# An antibody Fv against an ACB domain-containing protein

The target was an ACB domain-containing protein from Pleosporales.

Target sequence: MPSAKFEEVYKKTREIKTGPSNDDLLNLYAYAKVAQGEDIEKAPKPGMMDFTGKAKRKRWQEVVDANTSQADAEKKYIELGESLIKTHLK

Starting Fv, numbered sequentially along each chain: VH: EVQLVQSGAEVKKPGSSVKVSCKASGGSFSKYLTSWVRQAPGQGLEWMGGIVAGLNVENYAQKFQGRVTITADESTSTAYMELSSLRSEDTAVYYCARSNVKEGFRFDSWGQGTLVTVSS VL: NFMLTQPHSVSESPGKTVTISCTRSSGSIGKNSVYWYQQRPGSAPTTVIYRNNKRPSGVPDRFSGSIDSSSNSASLTISGLKTEDEADYYCQSYDDSLDSLVFGGGTKLTVL

Computed backbone of the complex, before any changes:
């Protein structure tokens, strides 16, 4: 189970409506999937026209291929998430 | 509407690579799917793959997986297709074609085509 | 993967109606959208039908598209045939589960 700090940051980053780059949003997505222990091999593959889903899966696979642990993914999510909250939440 | 201008014709030897460019003007490049479609002489159309530059995500036809690399440069609004390990069967006109991702695979804008001839 | 089969050629006289078929080999034709392209010699293709039955701006309403689930096919119908309609016509579709996009083999339309 991810830490209370992760859950707190996760909830707050979802309140950000606009501002973060595509790259930052893809990183948040991928770090969250790994931190939560999701298995990419069991995830549904995005459809042919779902380019956002394809981009999300591509970034998730990259984080998995880098052998990122759940703990490390949690740290990366919190670090990026707090930065984005500071910049984009009022 | 957007105009797509491709690089010039190329003559290549078997076993080499070719890289074709497709520069977009008059529209937002990052939001569109830019695809590559080829047509061998007297033959039909064959989709090779495409890229959405703003998402940096590509999709390749299975036949070309491992031989084709599609990239994009947002700063120049240019997409590229590189095909490696060329064979005589790769002689074709290579088109770039663009679609609004909301319209799926409706290819409304096409480049003029680039003839790639592979001969020994 | 799947294939889209078109007749190699069709012909008809000016003013008449022609129908070009596009039959899908496996999977349902109705599950994914079908698109139709016109290509004149020496030119890039242009879209005449998208999403089964819709026309882009500038395409005459004598061009129409349809789906027939019972024959697992799509059709392009051109009524009031004109000599400038003489071209190659391609259908195109995709399959989400196979992550593939396929063109039909093309149909040469001759207007006599």
């Amino acid at each position: 189970m991810p830490s209370a700090k992760f859950e707190e940051v996760y909830k707050k980053t979802r309140e950000i409506k606009t501002g973060p780059s595509n790259d930052d949003l893809l990183n948040l997505y991928a770090y969250a999937k790994v931190a939560q222990g999701e298995d990419i091999e069991k995830a549904p593959k995005p459809g042919m026209m779902d380019f956002t889903g394809k981009a999300k899966r591509k970034r998730w696979q990259e984080v998995v291929d880098a052998n990122t642990s759940q703990a490390d993914a949690e740290k990366k999510y919190i670090e990026l998430g707090e930065s984005l909250i500071k910049t984009h939440l009022k | 509407e957007v105009q797509l201008v491709q690089s010039g014709a190329e003559v290549k030897k078997p076993g080499s690579s070719v890289k074709v460019s497709c520069k977009a003007s008059g529209g937002s490049f990052s939001k569109y799917l830019t695809s590559w479609v080829r047509q061998a002489p007297g033959q039909g159309l064959e989709w090779m793959g495409g890229i959405v530059a703003g998402l940096n995500v590509e999709n390749y036809a299975q036949k070309f997986q491992g031989r084709v690399t599609i990239t994009a440069d947002e700063s120049t609004s240019t997409a590229y297709m590189e095909l490696s390990s060329l064979r005589s069967e790769d002689t074709a006109v290579y088109y770039c074609a663009r679609s609004n991702v909301k319209e799926g695979f409706r290819f409304d804008s096409w480049g003029q085509g680039t003839l790639v001839t592979v001969s020994s | 993967n799947f294939m889209l089969t078109q007749p190699h050629s069709v012909s008809e006289s000016p003013g008449k109606t022609v129908t070009i078929s596009c039959t899908r080999s496996s999977g349902s034709i109705g599950k994914n959208s079908v698109y139709w392209y016109q290509q004149r010699p020496g030119s890039a293709p242009t879209t005449v039908i998208y999403r089964n039955n819709k026309r882009p701006s500038g395409v005459p309403d004598r061009f129409s598209g349809s789906i027939d689930s019972s024959s697992n096919s799509a059709s392009l119908t051109i009524s009031g045939l004109k000599t400038e309609d003489e071209a190659d016509y391609y259908c195109q579709s995709y399959d989400d589960s196979l992550d593939s996009l396929v063109f039909g083999g093309g149909t040469k339309l001759t207007v006599l």

All structures and binding effects here were computed, and none was checked by experiment.

## Around target Met48, Met49 and Phe51

Our first mutant, heavy-chain Gly104→Met in CDR-H3, was predicted to be strongly deleterious. Glycine had only grazed target Met49, whereas methionine packed against Met49 and Phe51. But heavy-chain Phe105 lost target Met48 and Phe51, and light-chain Asp96 lost its hydrogen bond to the Met48 backbone. The new packing apparently displaced more valuable contacts.

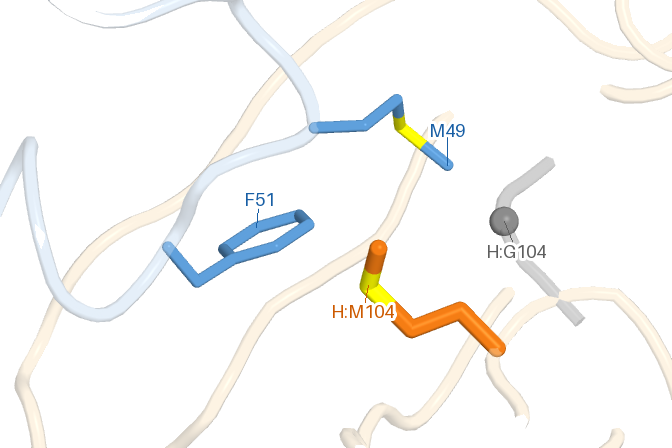
Heavy-chain Gly104→Met, with the old residue in gray, the new in orange, and target Met49 and Phe51 in blue. Throughout, dashed lines are the polar contacts of just the one model drawn; the text counts only contacts that most of the models share.

With heavy-chain Thr34→Trp + Leu55→Tyr + Phe105→Ile, the modelled interaction got weaker than in the parent, meaning the best design so far. Position 34 made no lasting contact either way. Heavy-chain positions 55, 57 and 105 all lost target Phe51, and heavy-chain Gly54 lost its backbone hydrogen bond to target Asn22.

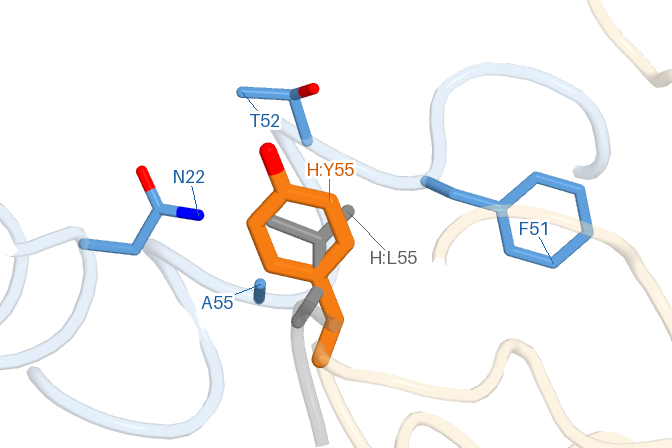
Heavy-chain Leu55→Tyr beside target Asn22, Phe51, Thr52 and Ala55.

Light-chain Tyr94→Trp + Asp95→Gln + Leu101→Arg, in CDR-L3, was far inferior by the score. Tryptophan reached target Met48 as well as Met49, but glutamine and arginine offered little. Again Met48 lost heavy-chain Phe105 and the hydrogen bond from light-chain Asp96, suggesting that this arrangement mattered.

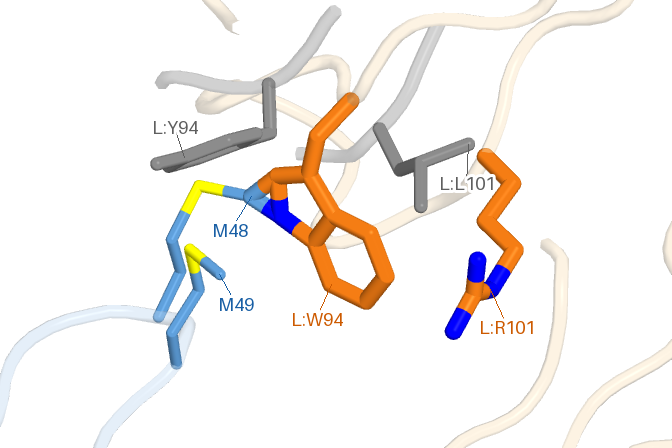
Light-chain Tyr94→Trp + Leu101→Arg with target Met48 and Met49.

Heavy-chain Asn56→Ser + Phe105→Met + light-chain Asp99→Glu was computed to be unfavorable. Serine kept the backbone hydrogen bond to target Lys58. Methionine, however, held only target Met49, where the ring had also covered Met48 and Phe51. Glutamate, despite its unchanged charge, lost the salt bridge to target Lys54.

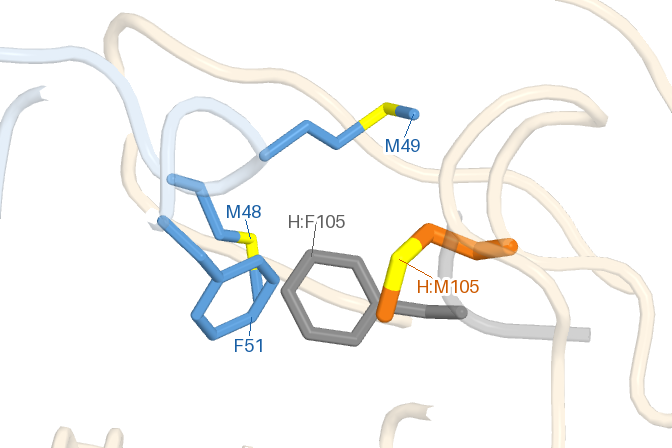
Heavy-chain Phe105→Met near target Met48, Met49 and Phe51.

## CDR-H2 and the target helices

For heavy-chain Val57→Met, the predicted effect was negative. Valine had rested on target Phe51, Lys54 and Ala55. The longer methionine traded Phe51 for Lys58, and heavy-chain Asn56 lost its backbone hydrogen bond to that lysine, perhaps because the loop had to adjust.

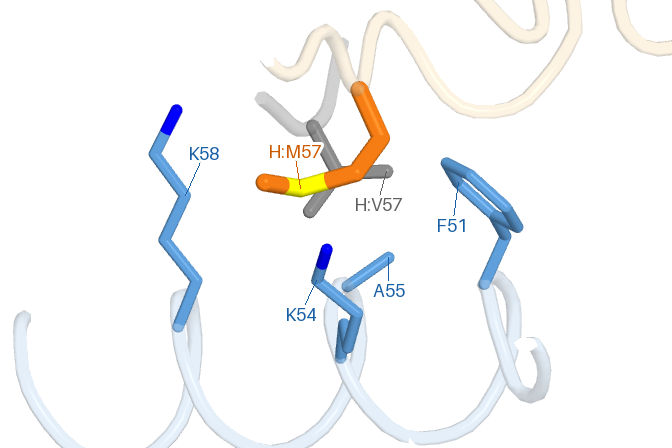
Heavy-chain Val57→Met among target Phe51, Lys54, Ala55 and Lys58.

Taken alone, heavy-chain Leu55→Tyr was inferior by the score. Tyrosine kept target Ala55 but lost Phe51. Heavy-chain Val57 also left Phe51, and the bond from heavy-chain Gly54 to target Asn22 disappeared. So this swap sufficed for several losses we saw earlier, probably because the ring fitted leucine's space poorly.

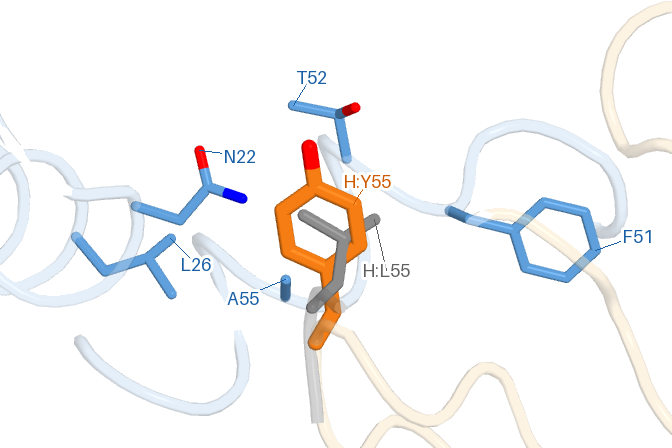
Heavy-chain Leu55→Tyr with target Asn22, Leu26, Phe51, Thr52 and Ala55.

Heavy-chain Val57→Tyr made the modelled interaction much weaker. The ring retained target Phe51 and Lys54 but not Ala55. Heavy-chain Asn56 switched from target Lys58 to Asn22 and Leu26, while heavy-chain Trp47 and light-chain Tyr94 lost target Met48 and Met49, respectively. Such scattered changes suggested that the bulk shifted the whole fit.

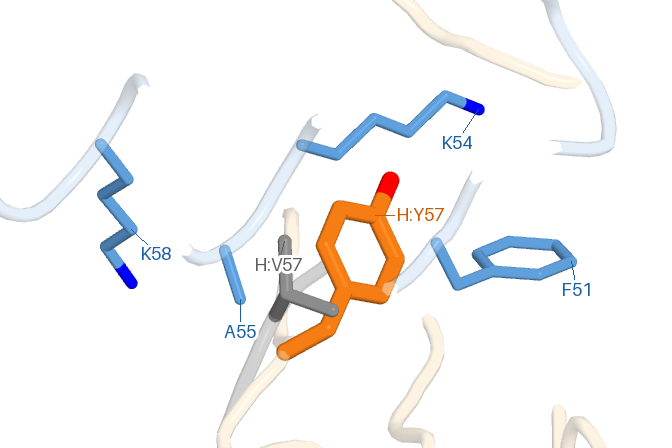
Heavy-chain Val57→Tyr beside target Phe51, Lys54, Ala55 and Lys58.

Next, heavy-chain Val57→Ile + Glu58→Thr + Phe105→Ile was predicted to be deleterious. Ile57 exchanged target Phe51 for Lys58, uncharged threonine gave up the salt bridge to that lysine, and Ile105 retained only target Met49. Any of these could have contributed.

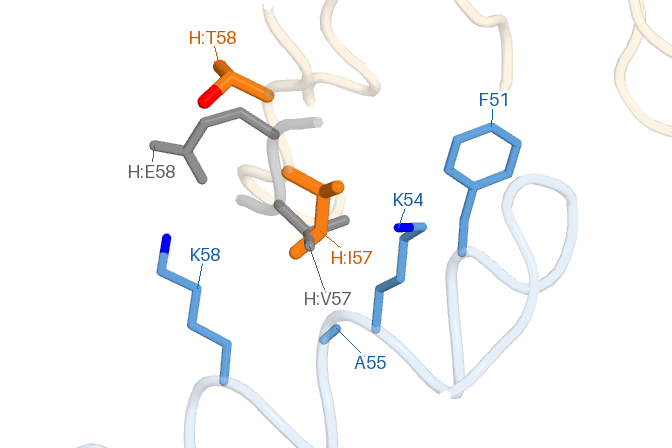
Heavy-chain Val57→Ile + Glu58→Thr with target Phe51, Lys54, Ala55 and Lys58.

The predicted effect of heavy-chain Gly54→Ala + Asn59→Ile + light-chain Asp99→Ile was negative. Both isoleucines packed against target Met48, and Ile59 added target Phe51 and Lys54. But alanine lost the backbone hydrogen bond to target Asn22, and Ile99 lost the Lys54 salt bridge. Extra hydrophobic contact seemingly failed to repay those polar losses.

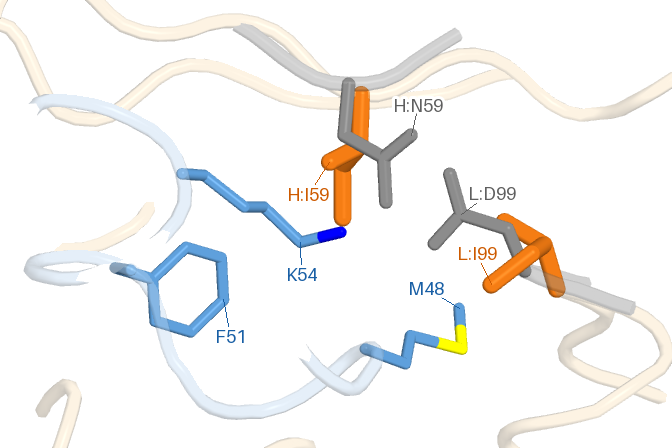
Heavy-chain Asn59→Ile + light-chain Asp99→Ile near target Met48, Phe51 and Lys54.

Heavy-chain Val52→Phe + Val57→Ile + Arg106→Tyr was computed to be unfavorable. Positions 52 and 57 kept their partners and 106 still had none, so local contacts explained little. Farther away, target Met48 lost heavy-chain Trp47 and its bond to light-chain Asp96, and target Met49 lost light-chain Tyr94.

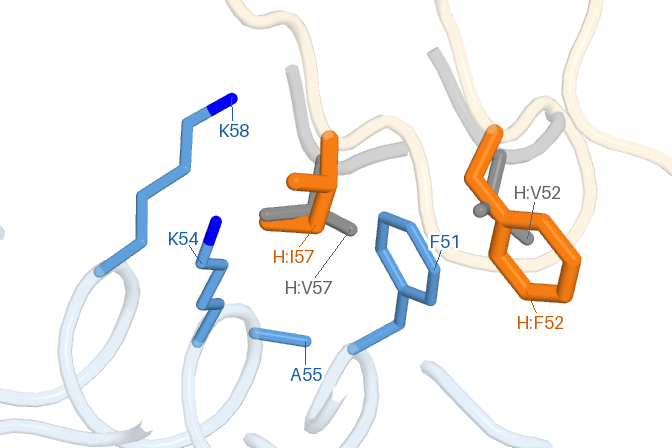
Heavy-chain Val52→Phe + Val57→Ile beside target Phe51, Lys54, Ala55 and Lys58.

With heavy-chain Asn56→Tyr, the modelled interaction got stronger. Tyrosine preserved the backbone hydrogen bond to target Lys58 and added packing against target Asp23, plausibly because a long ring with a polar tip suited that acidic neighbor. Although heavy-chain Val57 lost target Phe51, this mutant replaced the starting design as the parent.

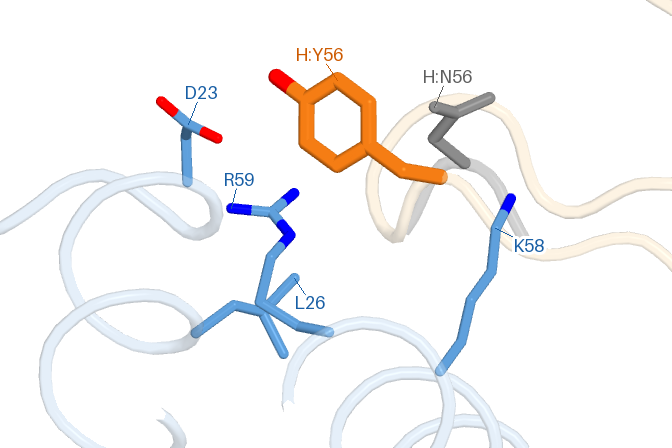
Heavy-chain Asn56→Tyr with target Asp23, Leu26, Lys58 and Arg59.

Against that parent, heavy-chain Leu55→Phe was far inferior by the score. Phenylalanine kept target Phe51 and added Ala55, but neighboring heavy-chain Tyr56 came off target Asp23. Both rings tried at position 55 thus seemed to disturb the surrounding loop.

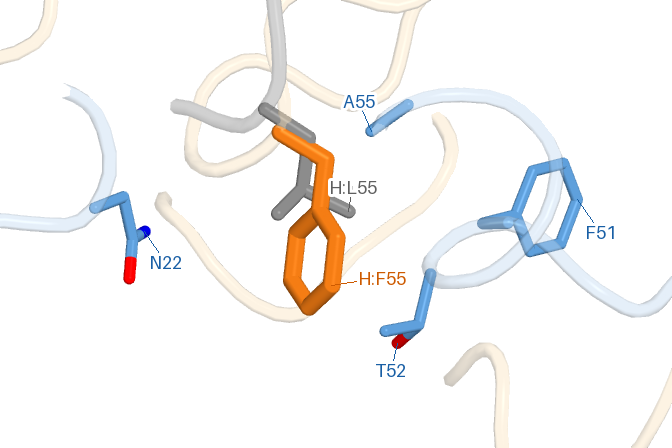
Heavy-chain Leu55→Phe near target Asn22, Phe51, Thr52 and Ala55.

## CDR-H3 together with CDR-H2

Heavy-chain Leu55→Phe + Val101→Gly + Phe105→Ala had a strongly negative predicted effect. All three positions lost target Phe51. The new phenylalanine lay against target Asn22 and Ala55, glycine made no stable contact, and alanine reached only target Met49. Heavy-chain Tyr56 again lost target Asp23.

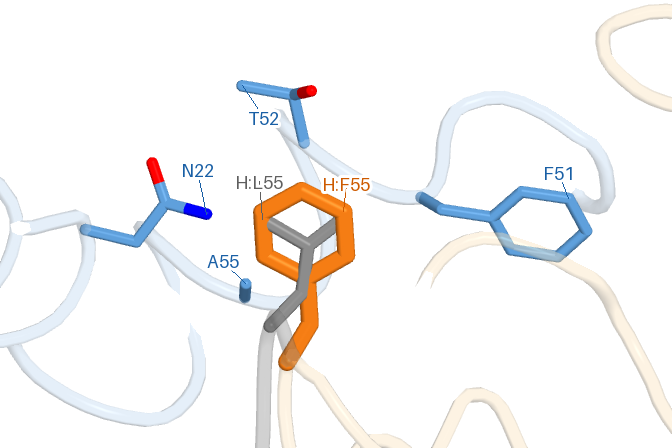
Heavy-chain Leu55→Phe with target Asn22, Phe51, Thr52 and Ala55.

Heavy-chain Asn59→Phe + Gly104→Asp + Phe105→Trp was superior by the score and became the parent. Positions 59 and 104 had hardly touched the target. Now Phe59 packed against target Phe51 and Lys54, and Asp104 against target Met49. Tryptophan gave up Met49 but kept target Met48 and Phe51, and it hydrogen-bonded to the Met48 backbone, which a phenylalanine ring cannot do.

Meanwhile, the unchanged heavy-chain Glu103 settled against target Asp50, despite their like charges, and bonded to the Phe51 backbone. These gains apparently outweighed heavy-chain Trp47 leaving Met48 and heavy-chain Val101 leaving Phe51, though no single swap could be credited.

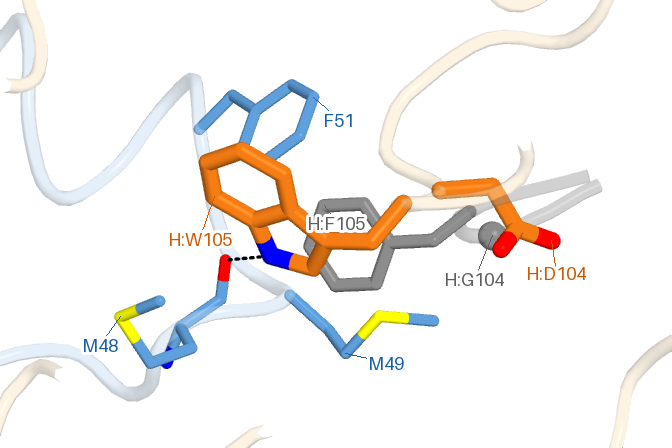
Heavy-chain Gly104→Asp + Phe105→Trp beside target Met48, Met49 and Phe51.

Heavy-chain Tyr56→Asp was computed to be highly unfavorable. Aspartate kept the backbone bond to target Lys58 and even added a salt bridge there, but lost target Asp23. The ring's packing was probably worth more, and a negative charge near Asp23 may also have hurt.

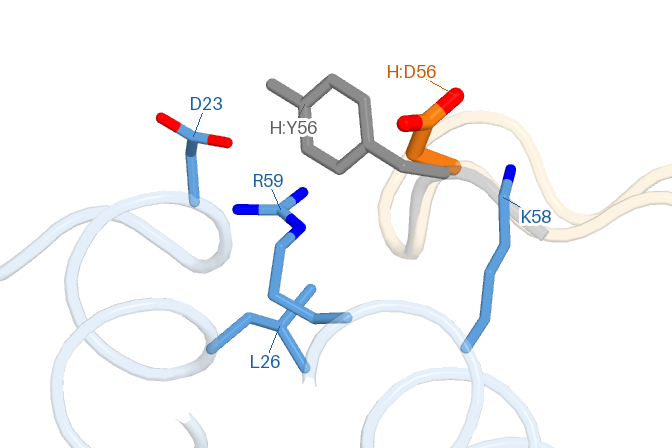
Heavy-chain Tyr56→Asp with target Asp23, Leu26, Lys58 and Arg59.

Heavy-chain Val57→Ile + Glu103→Asp + Asp104→Gly was predicted to be roughly neutral, so the parent stayed. The shorter Asp103 lost glutamate's packing and its hydrogen bonds to target Phe51 and Thr52, and glycine only brushed target Met49. In return, Ile57 gained target Phe51 and Lys58, heavy-chain Val101 regained Phe51, and the close like-charge pairing with target Asp50 vanished. These changes may have cancelled out.

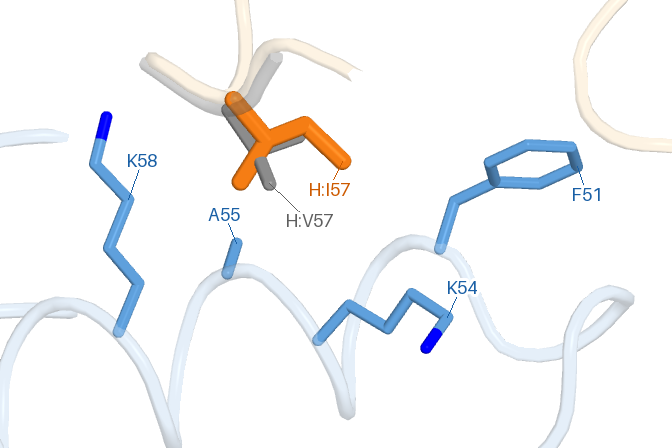
Heavy-chain Val57→Ile among target Phe51, Lys54, Ala55 and Lys58.

With heavy-chain Glu58→Arg + Glu103→Gln + Trp105→Pro, the modelled interaction got much weaker. Reversing the charge removed the salt bridge to target Lys58, and glutamine lost the hydrogen bonds to target Phe51 and Thr52. Proline, lacking both an aromatic ring and a hydrogen-bond donor, left target Met48 and Phe51 for Met49 alone.

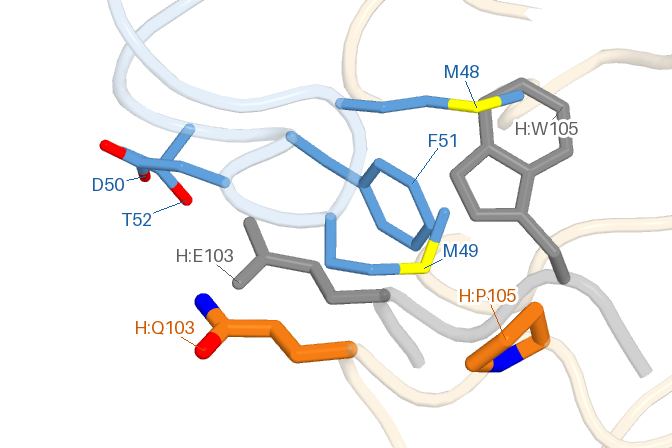
Heavy-chain Glu103→Gln + Trp105→Pro near target Met48, Met49, Asp50, Phe51 and Thr52.

## The interface as a whole

The best design carried heavy-chain Asn56→Tyr + Asn59→Phe + Gly104→Asp + Phe105→Trp, with the light chain unchanged. It was far superior to the start by the score, and its interface was modelled with confidence.

Final sequence: VH: EVQLVQSGAEVKKPGSSVKVSCKASGGSFSKYLTSWVRQAPGQGLEWMGGIVAGLYVEFYAQKFQGRVTITADESTSTAYMELSSLRSEDTAVYYCARSNVKEDWRFDSWGQGTLVTVSS VL: NFMLTQPHSVSESPGKTVTISCTRSSGSIGKNSVYWYQQRPGSAPTTVIYRNNKRPSGVPDRFSGSIDSSSNSASLTISGLKTEDEADYYCQSYDDSLDSLVFGGGTKLTVL

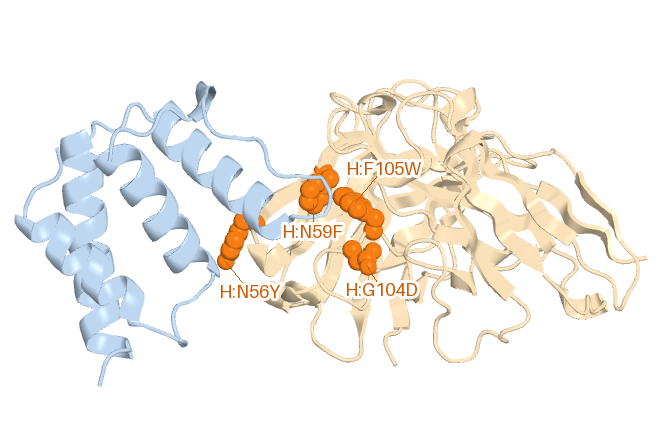
The final complex, with the target pale blue, the binder pale orange and the changed side chains as orange spheres.

So what did the predictions favor? First, they favored hydrophobic cover for target Phe51, supplied by heavy-chain Leu33, Val52, Leu55, Phe59 and Trp105. Target Met48 and Met49 were held between CDR-H3 and light-chain Tyr94, with heavy-chain Trp105 and light-chain Asp96 bonding to the Met48 backbone.

Around that core, they favored tyrosine at heavy-chain 56, against target Asp23. The best design also kept heavy-chain Gly54 at target Asn22, heavy-chain Glu58 at target Lys58, and light-chain Asp99 at target Lys54, although those positions were only varied alongside others.

They argued against aromatic rings at heavy-chain 55, aspartate at 56, methionine or tyrosine in place of the compact Val57, and methionine at 104. Every mutant without an aromatic residue at heavy-chain 105 was also inferior by the score, though each carried other swaps. In these models, an added contact had to be weighed against the ones it displaced.